# Fitting a minibinder to the strands and helices of a LAMTOR5-like protein

A site that mixes exposed β-strand backbone, nonpolar side chains and charged groups poses a problem of desolvation: a binder has to cover the greasy surface while replacing the water it strips from polar atoms. Here that site belonged to the ragulator complex protein LAMTOR5-like from Comatulida, and the binder was a 67-residue miniprotein.

Target sequence, possibly a single domain: MEGELDIQLDKTMNAPGVTGVICTDQQGLCLGVKGESLSQSAGLVTGLAQQAALLSSDGSKVPVVCLEYEKGNILIKSEKGVSMAVRKVKL

Starting binder: VYVIRIRPAGDNPEAQAALERNGAALSLEALLDRSNPAYPVEVEDDADDEDVREFDRRHSALIRRLQ

Backbone model:
């Protein structure tokens, strides 16, 4: 079990352009982090994803939040008490 | 994939830098306020770009493994 999280985070880091990934629990506690750290934002990432889910008009879909900026984006999703965020740069 | 996109409006350099440096550090109210001219919010019901699809696949795989 413990190695499975690490394996999934490593796979996420291998995608093109990914410079960092973090996984947190529902309380914002960092369960794992790789690359350019997002750990200083763990609680805020979790909170943003949870609030975005409340804005879903369907209520049954879990959104991916995409923070887009000139050099890249940050992708965030929270489901079943687990949040993940990925920082990507434009290639 | 259901996506909520948050971007800096036009060429607003302060909003751009805030998102790049620490996007989640922005106030949730400011980011989610659809009338906020600095951060227009766009909702996409069936986004299909590769970045989003790959991220969604990775998140789903993580969830399945942790259950």

All structures and effects came from computational prediction, and none was confirmed by experiment. Each variant was compared with the parent, meaning the best design at that point. Swaps always refer to binder residues.

## The second helix

F55→V, in the binder's second helix, was predicted to leave stability about unchanged. The phenylalanine had lain across target V64, L75, I76, K77, M84, A85 and V86, whereas valine reached only L75 and V86. Binder D51, V52 and D56 picked up contacts with target L75, V64 and K77, which may have compensated. The parent kept F55.

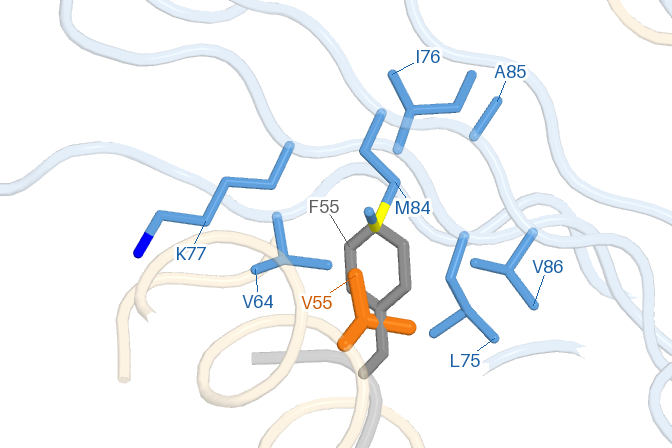
F55→V, with the old side chain in gray, the new one in orange, and target V64, L75, I76, K77, M84, A85 and V86 in blue. Each close-up shows one of several predicted models, with close polar atoms joined by dashes; only those that persist from model to model count as bonds in the text.

R65→M, near the end of that helix, was expected neither to help nor to hurt. Methionine gave up the salt bridge to target E4 but stayed against E4 and Q8 and added L5. Nonpolar contact plausibly offset the lost ion pair, and the swap was not retained.

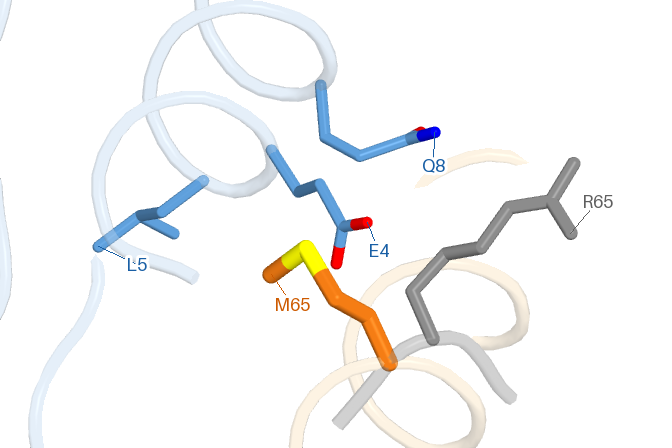
R65→M beside target E4, L5 and Q8.

R58→I made no appreciable difference to predicted stability. Arginine had hydrogen-bonded to target Q8 and touched T12; isoleucine touched T12 and M84, while binder R65 lost its salt bridge. This looked like another even trade of polar for nonpolar contact, and R58 stayed.

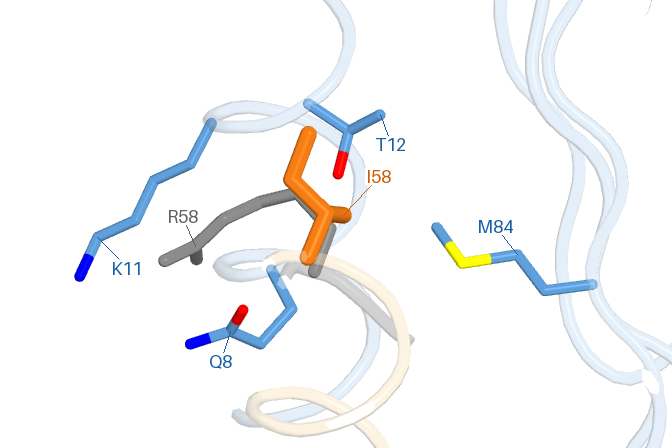
R58→I with target Q8, K11, T12 and M84.

## The paired strand and the first helix

V3→F, in the binder's first strand, was predicted to destabilize the complex and was dropped. The ring rested on target V64 and C66, which valine had only grazed. However, binder Y2, I4 and L31 lost their respective contacts with target S56, A52 and L48, suggesting that the added bulk displaced its neighbors.

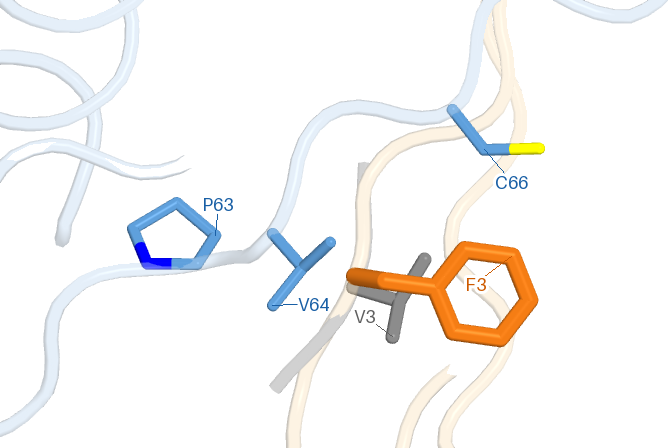
V3→F against target P63, V64 and C66.

Q16→A, in the first helix, was expected to hurt. Glutamine had touched target Y69 and E70, but alanine reached only Y69. Binder E20 also lost its contact with target Y69 and its backbone hydrogen bond to R87. A methyl group seemed too little to hold this region in place, and the parent stood.

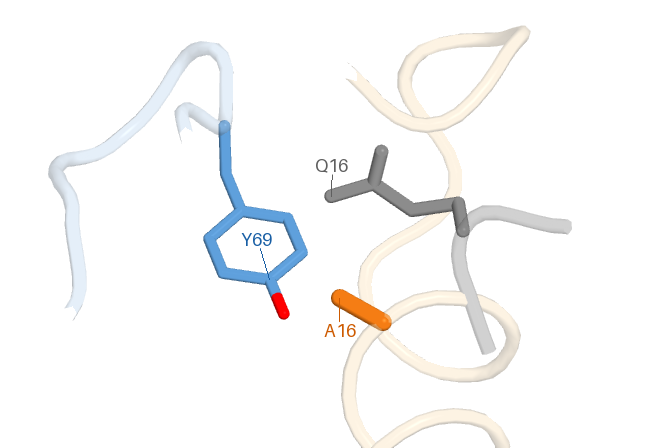
Q16→A near target Y69, with the old binder laid onto the new pose.

Together, R5→F, L31→W, F55→Y and R65→H were predicted to destabilize the complex severely, and were discarded. No reliable pose emerged, so the new contacts were unknown. The swaps removed the arginines paired with target E68 and E4 and enlarged side chains already seated against the target, but none could be blamed individually.

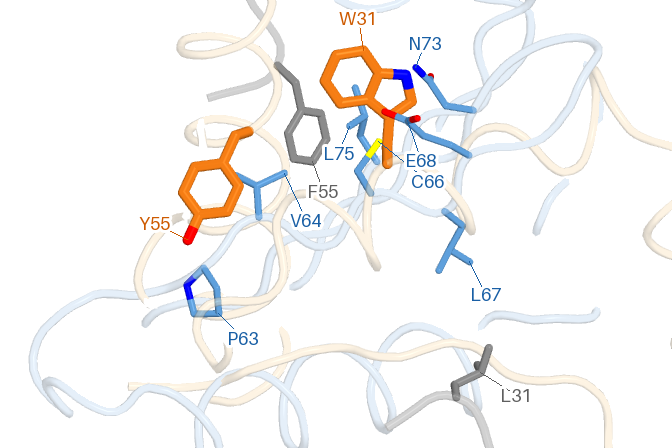
F55→Y and L31→W, with the variant laid onto the parent's pose, beside target P63, V64, C66, L67, E68, N73 and L75.

Q16→D was predicted to stabilize the complex greatly, and this variant became the parent. Aspartate kept the contacts with target Y69 and E70 and added a hydrogen bond to the E70 backbone. A short carboxylate is a good acceptor for a backbone NH, and that bond apparently outweighed repulsion from the nearby E70 side chain. Elsewhere, binder A25 met target L44 and binder D51 hydrogen-bonded to target N73, which may also have contributed.

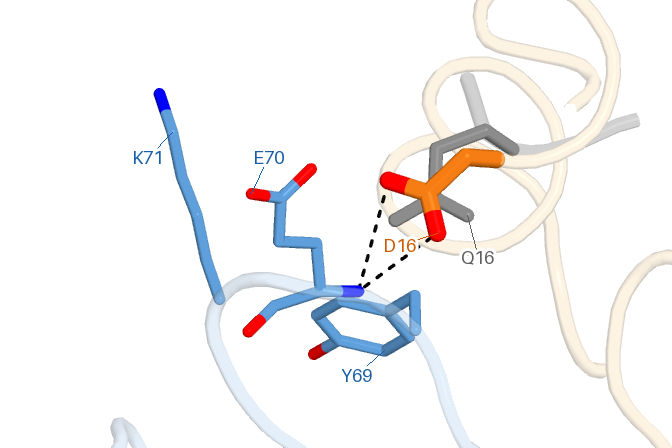
Q16→D with target Y69, E70 and K71.

R7→H, in the loop after the strand, was expected to hurt badly and was set aside. Histidine still touched target E68, but a hydrogen bond replaced the salt bridge. Binder D11 came close to the like-charged target E70, and binder V1, I4 and R5 lost contacts along the strand. The arginine's positive charge probably mattered beside this acidic stretch.

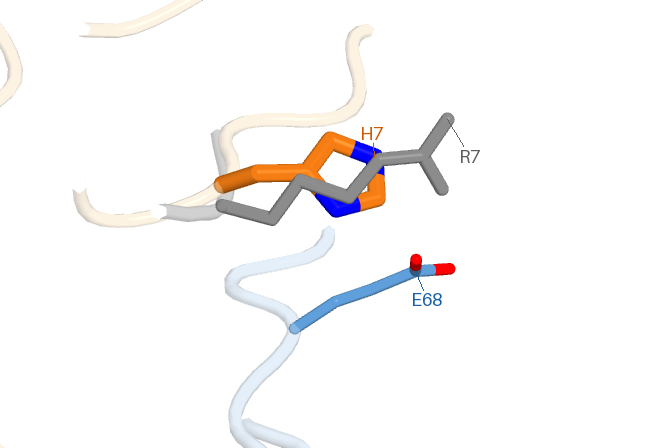
R7→H beside target E68.

S27→A, in the first helix, was expected to help, and it joined D16 in the parent. Both serine and alanine sat against target L48 and L67. Burying a hydroxyl between leucines costs hydration, so alanine likely suited the spot better. Binder L19 also gained contact with target L67, and binder R58 with target K11.

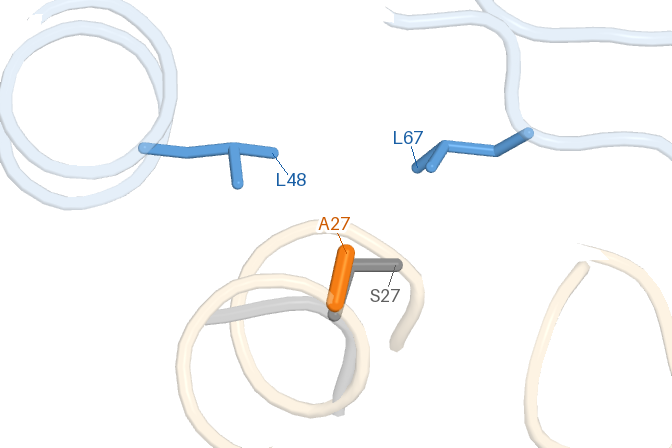
S27→A against target L48 and L67.

## Both helices and the target's sheet

A large destabilization was predicted for R5→K, E20→N, L32→F and F55→Y in combination, so the parent was kept. Lysine preserved the salt bridge to target E68 but lost arginine's close fit against C66 and E68, and F32 no longer held target Q51. N20 hydrogen-bonded to target Y69 and R87, and Y55 to the backbone of target K77 and M84. The added hydrogen bonds did not rescue the variant, and the damaging swap was not isolated.

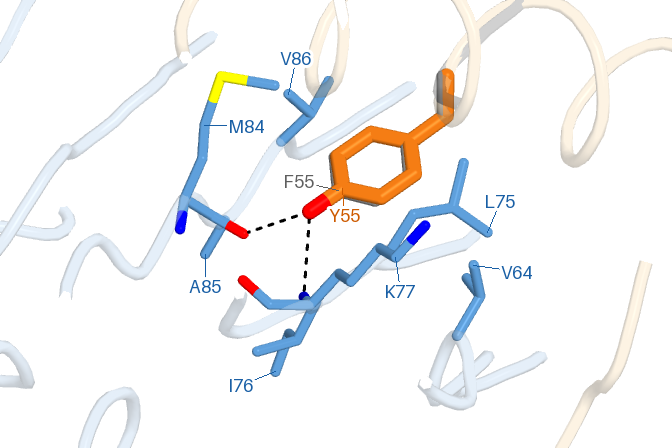
F55→Y among target V64, L75, I76, K77, M84, A85 and V86.

The variant carrying V3→I, D16→R, A25→E and H59→L was expected to hurt the complex greatly and went no further. R16 formed a salt bridge with target E70 but lost the backbone hydrogen bond and the contact with Y69. L59 could not reproduce histidine's bond to the target K77 backbone, E25 only brushed target L44, and I3 remained marginal. The result was consistent with backbone bonds mattering more than charge matching at position 16, though the swaps could not be separated.

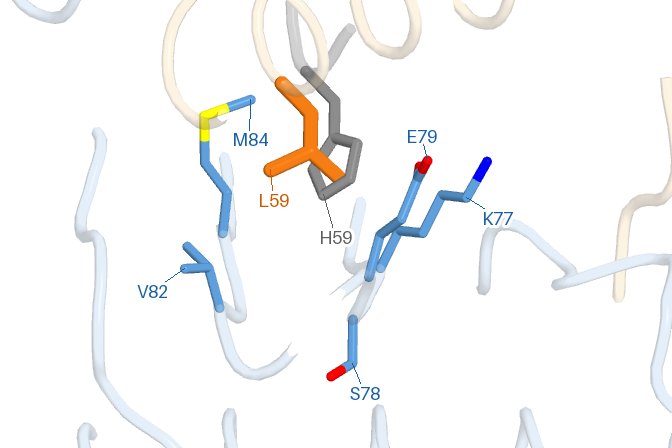
H59→L with target K77, S78, E79, V82 and M84.

## The amino-terminal segment and the helical contacts

Y2→H, just before the binder's strand, was predicted to be roughly neutral and was not adopted. Histidine kept tyrosine's contacts with target S56, K61 and P63 and the main-chain pairing with V64. It added a hydrogen bond to S56, perhaps balanced by the loss of the salt bridge between binder D45 and target K61.

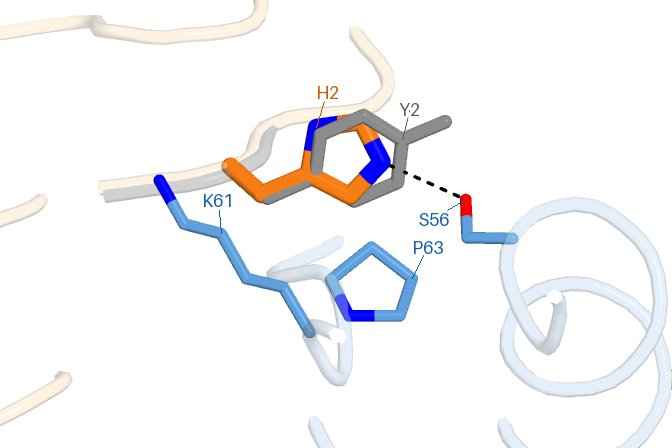
Y2→H beside target S56, K61 and P63.

Combining I6→E, D16→E, E20→A and F55→M was predicted to destabilize the complex strongly, and the parent remained. The binder could not be placed with confidence, leaving no new contacts to interpret. Putting a charge where I6 had met target L67 was one plausible cause, and lengthening the hydrogen-bonding D16 was another.

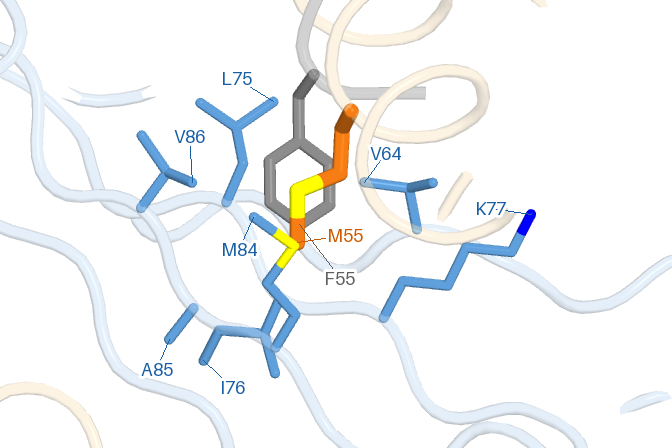
F55→M with target V64, L75, I76, K77, M84, A85 and V86.

R5→T, I6→K, P8→N and I63→F were together expected to hurt severely and were rejected. I6 had paired its backbone with target C66 and E68 and leaned on L67; lysine scarcely reached E68. T5 made a main-chain bond to target C66 but lacked the E68 salt bridge, and binder D16 lost its bond to the target E70 backbone. N8 stayed peripheral, while F63 added target K80. Disturbed strand pairing seemed the likeliest explanation.

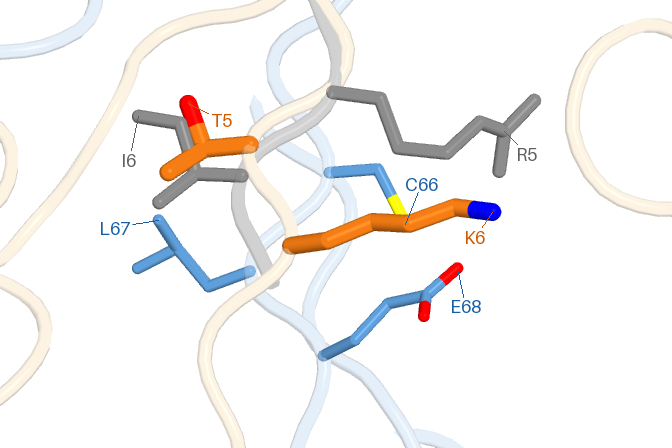
I6→K and R5→T along target C66, L67 and E68.

P8→H, in the loop beyond the strand, was predicted to destabilize the complex, so proline stayed. Proline had only skimmed target E68, histidine made no lasting contact, and binder L19 lost target L67. These small changes did not clearly explain the result, although proline's rigidity may have helped shape the loop.

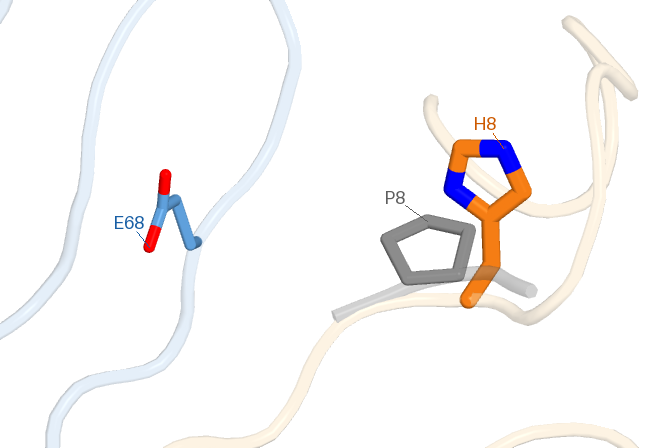
P8→H near target E68.

Y2→H, A24→P, D45→E and I63→V were jointly predicted to stabilize the complex, and all passed into the parent. H2 kept tyrosine's contacts and hydrogen-bonded to the target K61 backbone, while E45 gave up the salt bridge to K61. P24, in the first helix, lightly touched target L44, L48, L67 and I74. In the second helix, V63 reached target K80 as well as V82, binder L62 gained contact with V82, and binder H59 bonded to its backbone. Y2→H alone had been neutral, so the gain presumably required at least one of its companions.

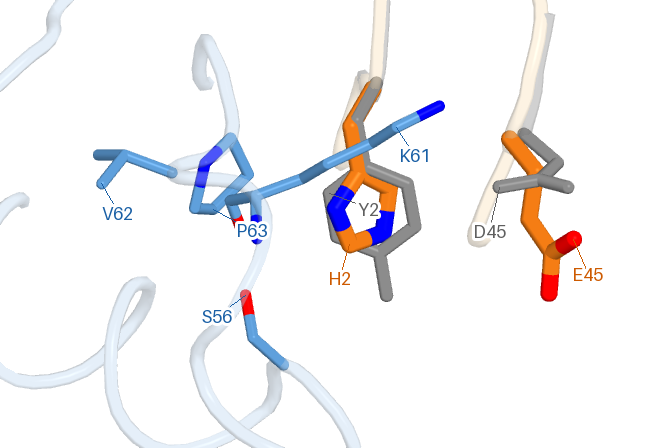
Y2→H and D45→E with target S56, K61, V62 and P63.

V1→A, R5→D, L19→F and E54→M as a group were expected to hurt, and were not kept. F19 extended from target Y69 to L67 and E68, and M54 found target A15 and K88. However, A1 lost target V64, and D5 put a negative charge beside target E68 where a salt bridge had been. That repulsion may have outweighed the extra nonpolar contact.

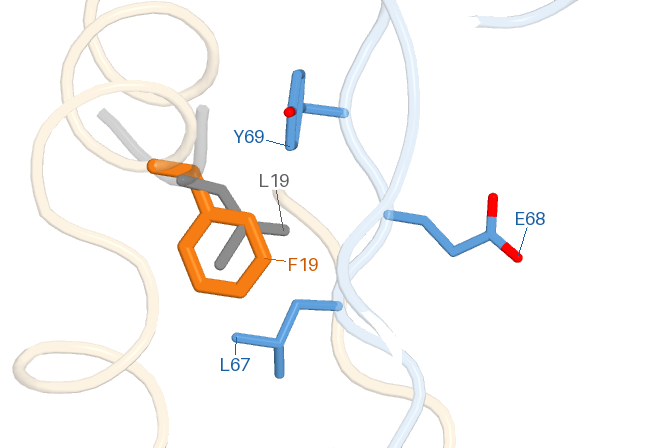
L19→F against target L67, E68 and Y69.

## The whole interface

The best design carried Y2→H, Q16→D, A24→P, S27→A, D45→E and I63→V. Its interface was modelled with confidence, and its complex was predicted to be far more stable than the starting one.

Final binder: VHVIRIRPAGDNPEADAALERNGPALALEALLDRSNPAYPVEVEEDADDEDVREFDRRHSALVRRLQ

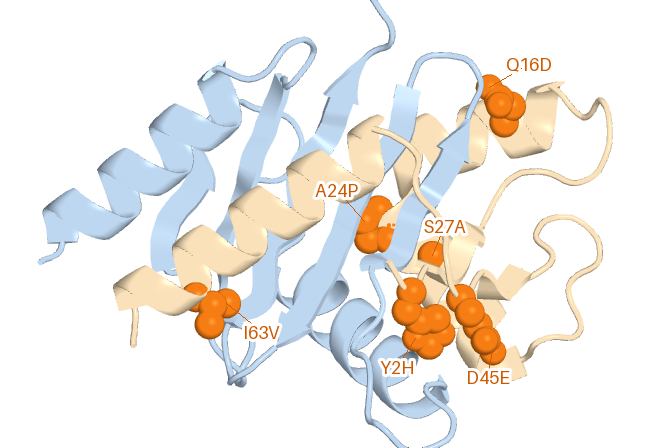
The whole final complex, with the target in pale blue, the binder in pale orange, and side chains that differ from the start as orange spheres.

The predictions favored a binder whose positions 2, 4 and 6 paired with the backbone of target V64, C66 and E68, with nonpolar I4 and I6 and arginines at 5 and 7 facing E68. The evidence for R7 was direct, whereas positions 5 and 6 changed only in groups. In the first helix, they favored aspartate at 16, bonded to the target E70 backbone, and a small nonpolar side chain at 27 against target L48 and L67.

The second helix covered the target's sheet with nonpolar F55, L62, V63 and L66, while H59 bonded to the target's backbone. This helix tolerated single nonpolar swaps at 55, 58 and 65 without gaining from them. The predictions argued against an aromatic ring at 3, alanine at 16, and histidine in place of R7 or P8. Less directly, they also disfavored an acid at 5 and a charge of either sign at 6.